Engineer: The surface this binder covers is an exposed strand edge and a neighbouring helix on ImuA, a translesion DNA synthesis-associated protein from Betaproteobacteria.

The target sequence is: MKPALLRATLPSHVWRGREHNKPNSTGYVPSGFLKIDDKIHGWPLGTLIEIVPHQIGIGEFSILLPALARLSQDSRWILLVCPPYTPYAPFLSNMGVDTSKVIVTHAETITDAGWCMEQGLRSHACSAVIGWFPQITEKIIRRLQLTLEEKNILGIFFTKPSEKYKNNPTPWRFILKQKNHEMLVEIPKRRGGGPINPISIPNPSQQTCCGFV

The starting design, a 63-residue minibinder, is: MKIEIGGKVYLDLTPKRAKKFFRRFLEVSEEYIVLSVELNEEEIVVEVYTDEGVVKVPYNEDN

Predicted starting complex, target first:
């Protein structure tokens, strides 16, 4: 049996189960941190976000978990591309993420990782696509941004600190630093606004429930 | 290329085969609600909700 059954044999009158895929709009998903949401309303949708953690393993993925928990409640997938560690499912579940809605891909080349992220963003099947790129080219960033434009999708990539990230054409850039038991969130670049000086939040890796800090 | 779906299905395929599967899987997910994904005897089976009920569709690589 060919997988073509999924495209060729289903009746044309079959109801689409993706009513959440509304007309394109520029929106936000709450970050789950009041100090962040008061400044920028949440993570912007339909535009590419670059997150630069100053140190590896500072809980950088955890800053996204309140938003991902919210997004996992609809019928669309959360796609993780080349995470440095496979997320521990009980941890995600404790933070409110429906792990049955998570896809993880691991590619051996930056080109294939970029391809995975682009496919997720191009599709209407994902509510969020998160990629980890130690290095990323400007060409890939521009392609991802164009693919994502005006879609109701959360598109984020993590990259390591270097002088190169400052030249990236990414519309939104967040810099994360750990200080004691807190995380400092700086937004040096954002579409439609000026830079935002560091905001201190409780370290998200120490939270036991999403969306209520 | 490795693909993990829903914490239940783990695929380790050549890049060409993985990309073919991944693109197809996203096409299905765009059109229908995916209820489950299973790996049965080396066959990937996707269960989707349709207007006519729940349908299980096997994925096979064909020429």
């Amino acid at each position: 049996m060919k997988p073509a059954l999924l495209r060729a044999t289903l009746p044309s009158h079959v109801w689409r189960g993706r009513e959440h895929n509304k007309p394109n709009s520029t929106g936000y998903v709450p970050s789950g941190f009041l100090k962040i949401d008061d400044k920028i309303h949440g993570w912007p949708l339909g535009t590419l976000i670059e997150i630069v953690p100053h140190q590896i393993g500072i809980g950088e993925f955890s800053i996204l978990l309140p938003a991902l928990a919210r997004l996992s409640q609809d019928s669309r997938w959360i796609l993780l591309v080349c995470p440095p560690y496979t997320p521990y499912a009980p941890f995600l579940s404790n933070m409110g993420v429906d792990t049955s809605k998570v896809i993880v891909t691991h590619a051996e080349t930056i080109t294939d990782a970029g391809w995975c992220m682009e496919q997720g963003l191009r599709s209407h099947a994902c509510s969020a696509v998160i990629g980890w790129f130690p290095q990323i080219t400007e060409k890939i960033i521009r392609r991802l941004q164009l693919t994502l434009e005006e879609k109701n999708i959360l598109g984020i990539f993590f990259t390591k600190p270097s002088e190169k990230y400052k030249n990236n054409p990414t519309p939104w850039r967040f810099i994360l630093k750990q200080k004691n038991h807190e995380m400092l969130v700086e937004i040096p670049k954002r579409r439609g606004g000026g830079p935002i000086n560091p905001i201190s939040i409780p370290n998200p890796s120490q939270q036991t429930c999403c969306g209520f800090v | 290329m490795k693909i993990e779906i829903g914490g239940k299905v783990y695929l380790d395929l050549t890049p060409k085969r993985a990309k073919k599967f991944f693109r197809r899987f996203l096409e299905v997910s765009e059109e229908y609600i995916v209820l489950s994904v299973e790996l049965n005897e080396e066959e990937i089976v996707v269960e989707v909700y349709t207007d006519e009920g729940v349908v299980k569709v096997p994925y096979n690589e064909d020429n």

How do they fit together?

Analyst: All structures here, and all verdicts on binding, are computed rather than measured. The binder's first strand and the following loop run along the target's strand, with backbone hydrogen bonds from Lys2, Glu4 and Gly6 to target His106, Val104 and Val102. On the binder's helix, Lys19 forms a salt bridge with target Asp112, Phe22 sits among target Leu79, Thr105, Trp115, Cys116 and Gln119, and Phe25 lies against target Trp77 and Ile103.

Engineer: True or false: F22D+R24E+D62K makes it a weaker binder.

Analyst: True, predicted binding is far weaker, so the start remains the running best. The mutant cannot be reliably placed on the target. Of these binder residues, only Phe22 has steady contacts beforehand, and putting a charged aspartate in its largely nonpolar site is the likeliest cost.

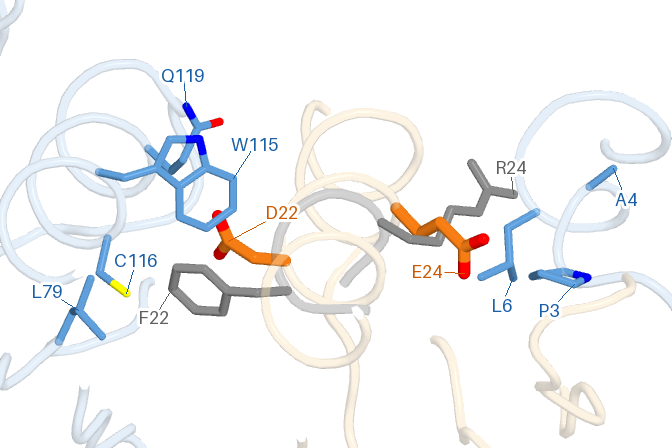
F22D and R24E are overlaid on the earlier pose near target Leu79, Trp115 and Gln119, with old side chains gray, new ones orange and target residues blue. Here and below, any dashes link polar atoms that lie close in one sampled model; only those that persist from model to model count as bonds in the text.

Engineer: Rank E52A+Y59R+D62H against the running best: which binds more strongly?

Analyst: The mutant is predicted to be far stronger and becomes the running best. All three positions lie in binder loops, without lasting target contact before or after. The pose shifts, and binder Phe22 loses touch with target Cys116. The binder becomes more positively charged, but the contacts don't explain the gain.

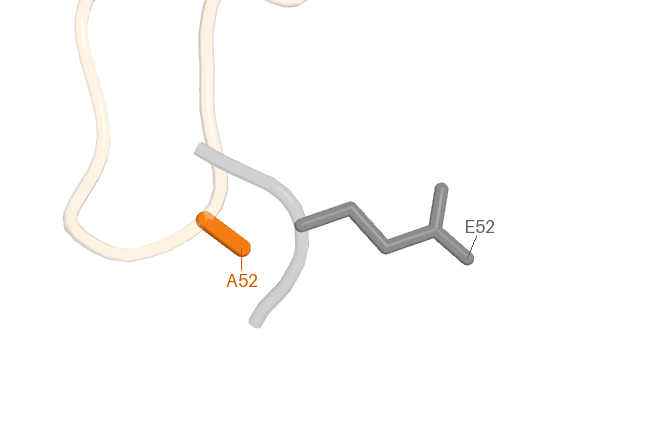
E52A is shown with the old binder overlaid on the new pose and no target residue near enough to draw.

Engineer: What is the impact of E4D+A52E+H62D on binding strength?

Analyst: Predicted strength decreases, and the mutant is dropped. Binder Asp4 keeps the backbone bond to target Val104 but loses the longer glutamate's packing there. Binder positions 52 and 62 regain their acids and stay off the target. In a shifted pose, binder Ile33, Val37 and Tyr49 reach target Arg16, Trp77 and Leu10, while binder Glu30 loses its bond to the backbone of target His124. New contacts need not mean a better design.

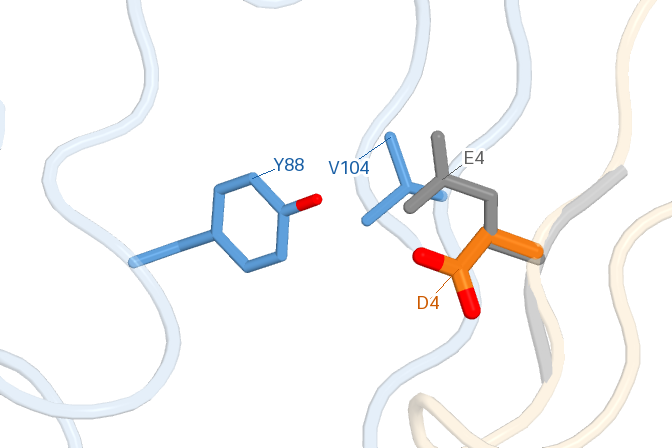
E4D is shown near target Tyr88 and Val104, with the old binder overlaid on the new pose.

Engineer: Classify V9S+F25I+V34L as affinity-enhancing, affinity-reducing or neutral.

Analyst: Strongly affinity-reducing in the prediction, so it is set aside. Where binder Phe25 spans target Trp77 and Ile103, isoleucine only grazes Ile103. Binder Leu34 still meets Trp77 but lacks valine's backbone bond to target Lys101, and binder position 9 stays outside the interface. Binder Ile3 and Lys19 also lose packing. Removing the broad aromatic ring plausibly contributes.

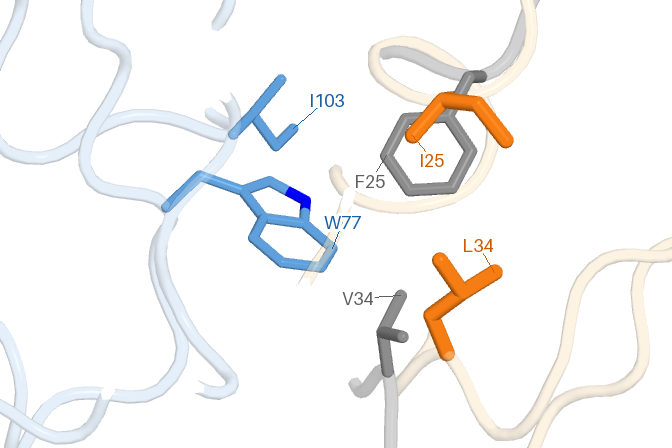
V34L and F25I are shown beside target Trp77 and Ile103.

Engineer: True or false: K2N+F22R+R23L weakens binding.

Analyst: True, modelled binding falls sharply, with no dependable pose, and the running best stands. Binder Lys2 bonds through its backbone, which asparagine could also do, and Arg23 only brushes target Trp115 and Gln119. Suspicion therefore falls on F22R, which brings a charge to the ring's site.

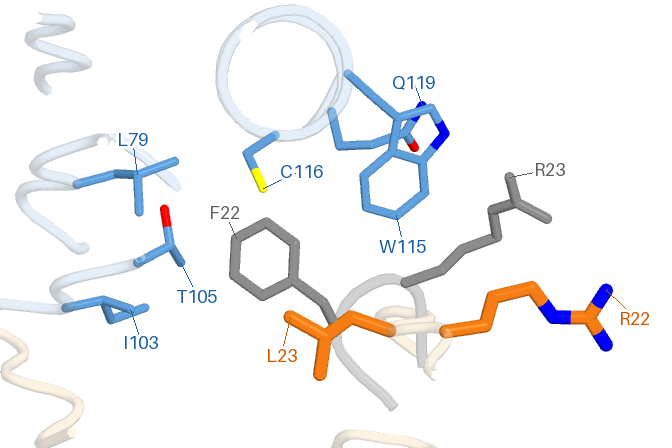
F22R and R23L are overlaid on the earlier pose among target Leu79, Trp115 and Gln119.

Engineer: Which binds more strongly, G6E+F22R+E30L or the running best?

Analyst: The running best, by a wide predicted margin, so it stays. Again no trustworthy placement emerges. Beforehand, binder Gly6 bonds to target Val102, and binder Glu30 rests on target His124 and Ala125. Either change could hurt, but the recurrence of F22R suggests that position 22 tolerates charge poorly.

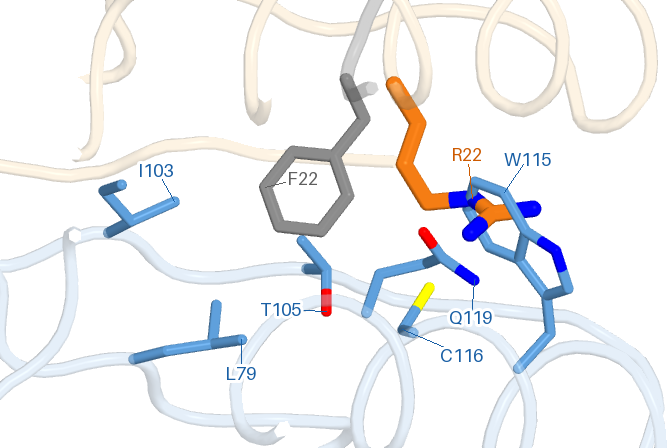
F22R is overlaid on the earlier pose near target Leu79, Thr105 and Trp115.

Engineer: Identify the impact of P15A+F25L+S29L.

Analyst: Computed binding strength decreases, and these helix changes are not kept. Binder Leu25 loses target Trp77 and only skims Ile103. Binder Leu29 trades serine's hydrogen bond to Trp77 for nonpolar contact, while Ala15, like proline, hardly reaches target Asp112. The pose shifts too. Less complete coverage of the Trp77 and Ile103 patch may be responsible.

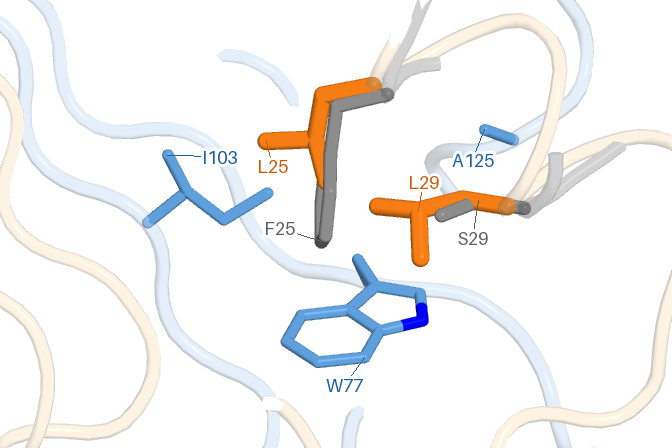
S29L and F25L are shown by target Trp77, Ile103 and Ala125, with the old binder overlaid on the new pose.

Engineer: How would you classify E4D+I44E+A52E?

Analyst: It is predicted to enhance affinity and becomes the running best. Binder Asp4 holds the backbone bond to target Val104 while giving up packing there, and binder positions 44 and 52 remain off the target. Binder Ile5 loses target Ile103, and Glu30 loses its bond to the target His124 backbone, so the contacts offer no explanation. The earlier mutant with E4D+A52E carries H62D instead of I44E, which suggests that Glu44, His62 or both are helpful.

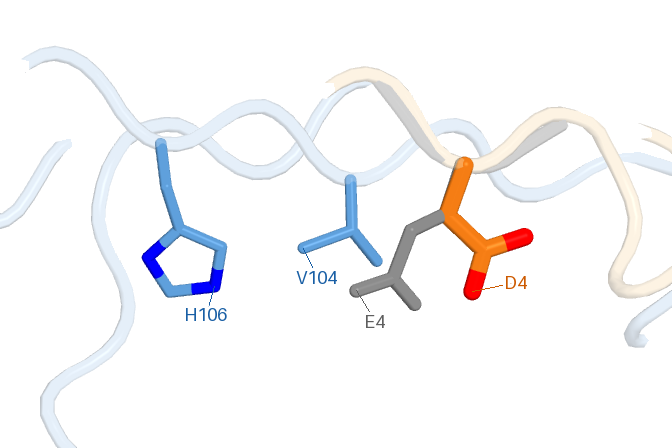
E4D is shown next to target Val104 and His106.

Engineer: True or false: K2S+I33Q+D51E makes a weaker binder.

Analyst: False; predicted binding barely shifts, and the running best is unchanged. Binder Ser2 keeps lysine's bond to target His106, which needs only backbone atoms. In the binder's loops, Gln33 gives up a faint contact with target Ser75, and position 51 has no steady partner either way.

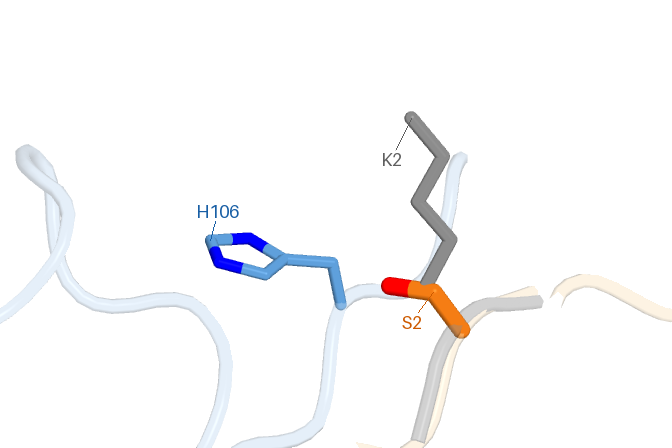
K2S is shown beside target His106.

Engineer: Rank M1H+D4F+L26S against the running best.

Analyst: The running best is predicted to bind far more strongly and is retained. Binder Met1 lies against target Ala107, Asp112 and Cys116. Histidine leaves those last two, both on the target's helix, and bonds to target Thr105 and Glu108. Binder Phe4 adds packing on target Val104 and His106, but the small Ser26 loses most of leucine's contact with target Gln119 and Ser123. Binder Ile3 and Lys19 lose packing as well. Gains along the target's strand may not repay losses along its helix.

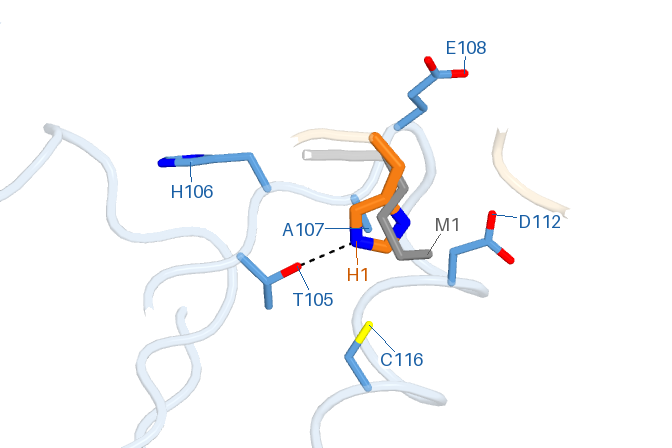
M1H is shown among target Thr105, Ala107, Glu108, Asp112 and Cys116.

Engineer: What does M1Y+F22V+L26Q do to binding strength?

Analyst: It decreases greatly in the prediction, so nothing carries forward. Binder Tyr1 and Gln26 keep their predecessors' partners, and the tyrosine adds a bond to the backbone of target Asp112. Binder Val22, however, reaches only target Trp115, losing Leu79, Thr105 and Gln119. That site probably needs bulk as well as nonpolar character.

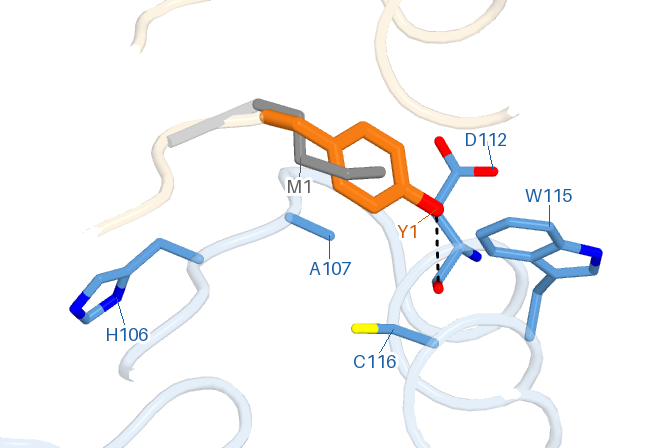
M1Y is shown near target Ala107, Asp112 and Cys116.

Engineer: Is P15S+R23K+I33T affinity-enhancing, affinity-reducing or neutral?

Analyst: Neutral, as modelled, and it is not adopted. Binder Ser15 turns proline's slight contact with target Asp112 into a hydrogen bond. Binder Lys23 still just brushes target Trp115 and Gln119, as Thr33 does target Ser75. The new bond may earn little because water competes for the same groups.

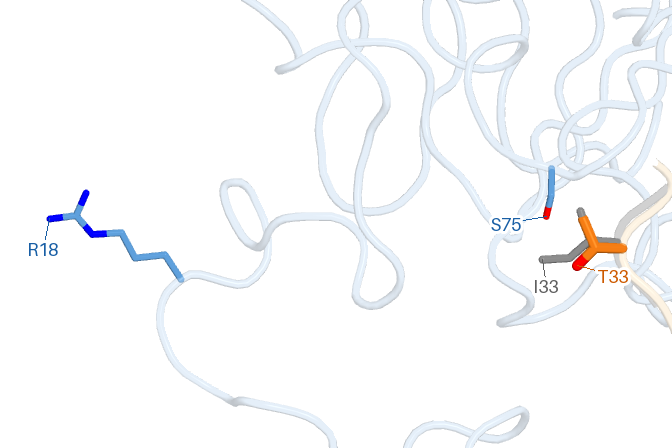
I33T is shown with target Arg18 and Ser75.

Engineer: True or false: R23K+S29L+G53E weakens binding.

Analyst: False; computed binding is about the same, and the running best stays. Binder Leu29 replaces the hydrogen bond to target Trp77 with packing against Trp77 and Ala125, while binder Phe25 loses its own Trp77 contact. Binder Lys23 remains marginal, and position 53 stays off the target. The serine's bond looks dispensable, which points toward F25L in the earlier loss involving S29L.

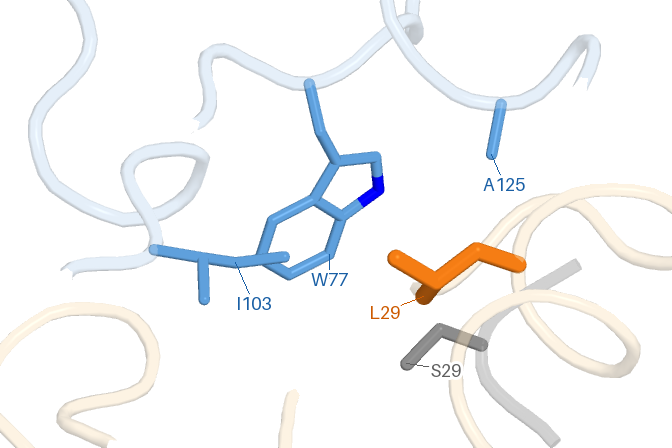
S29L is shown beside target Trp77, Ile103 and Ala125.

Engineer: How does K2E+K19G+F22A rank against the running best?

Analyst: The running best is expected to bind far more strongly and keeps its place. The mutant has no credible bound arrangement. Glycine at binder position 19 removes the side chain that pairs with target Asp112 and may loosen the helix, while Ala22 removes the ring beside target Trp115. Binder Glu2 could in principle keep its backbone bond, so the helix changes are the likelier causes.

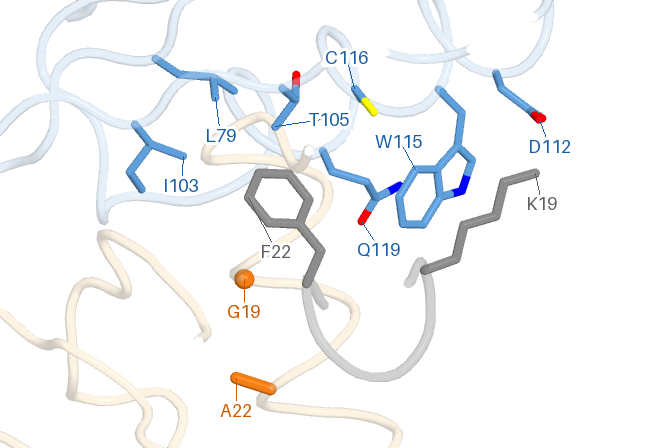
F22A and K19G are overlaid on the earlier pose near target Leu79, Asp112 and Trp115.

Engineer: Identify the impact of I3K+S29M+E31H.

Analyst: Predicted strength drops steeply, and the mutant is discarded. It adopts a different pose, in which binder Lys3 loses isoleucine's packing on target Thr105. Binder Met29 leans on target Trp77 instead of bonding to it, and His31 loses a light touch on target Arg18. Since position 29 can accept leucine, the charge at position 3 is the stronger suspect.

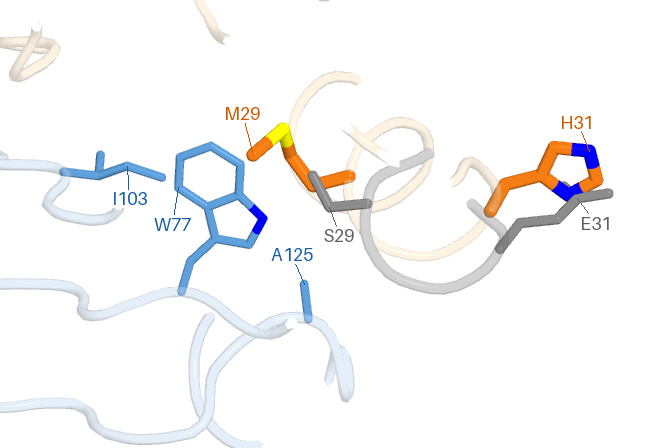
S29M and E31H are shown with target Trp77, Ile103 and Ala125.

Engineer: Classify G6N+F25W+D51V.

Analyst: Strongly affinity-reducing by prediction, so the running best holds. Binder Asn6 keeps the backbone bond to target Val102 and adds contact with Ser100. Binder Trp25 still covers target Trp77 and Ile103, and position 51 remains unengaged. These contacts don't account for the loss, though the loop may need glycine's flexibility, or tryptophan may be too large.

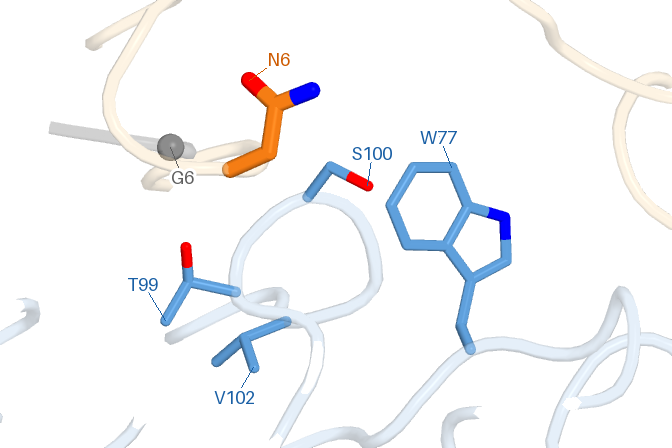
G6N is shown near target Thr99, Ser100 and Val102.

Engineer: Which design is best overall?

Analyst: The one carrying E4D+I44E+Y59R+D62H, with position 52 back at glutamate. It is predicted to bind far better than the start, with a confidently modelled interface. Its sequence is: MKIDIGGKVYLDLTPKRAKKFFRRFLEVSEEYIVLSVELNEEEEVVEVYTDEGVVKVPRNEHN

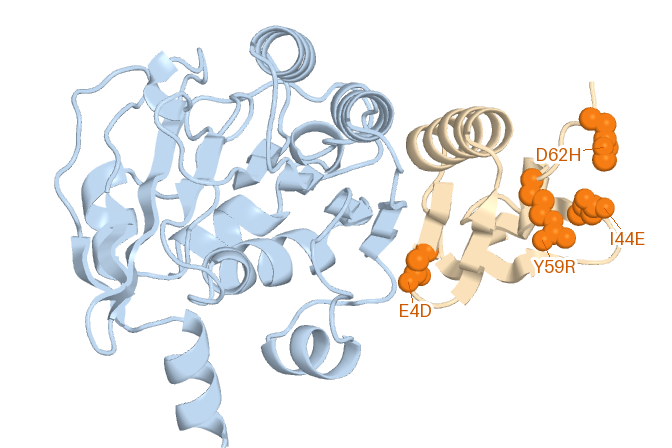
The final complex shows the target in pale blue and the binder in pale orange, with side chains that differ from the start as orange spheres.

Engineer: What does this target want from a binder?

Analyst: The changes come in groups, so individual roles are inferred. The predictions favor a strand that pairs its backbone with target Val102, Val104 and His106, with nonpolar Met1 and Ile3 and a flexible Gly6 on the binder side. Most clearly, they favor a large aromatic side chain, binder Phe22, between target Leu79 and Trp115. They also favor binder Phe25 by target Trp77 and Ile103, Leu26 against target Gln119 and Ser123, and a positive Lys19 opposite target Asp112.

Binder positions 2, 15, 23, 29 and 33 appear more tolerant. Binder Glu44, Arg59 and His62 accompany the gains without steadily touching the target. The predictions argue against charged or small residues at binder position 22, charge at 3, replacing the phenylalanine at 25, and trading contact with the target's helix for extra bonds elsewhere.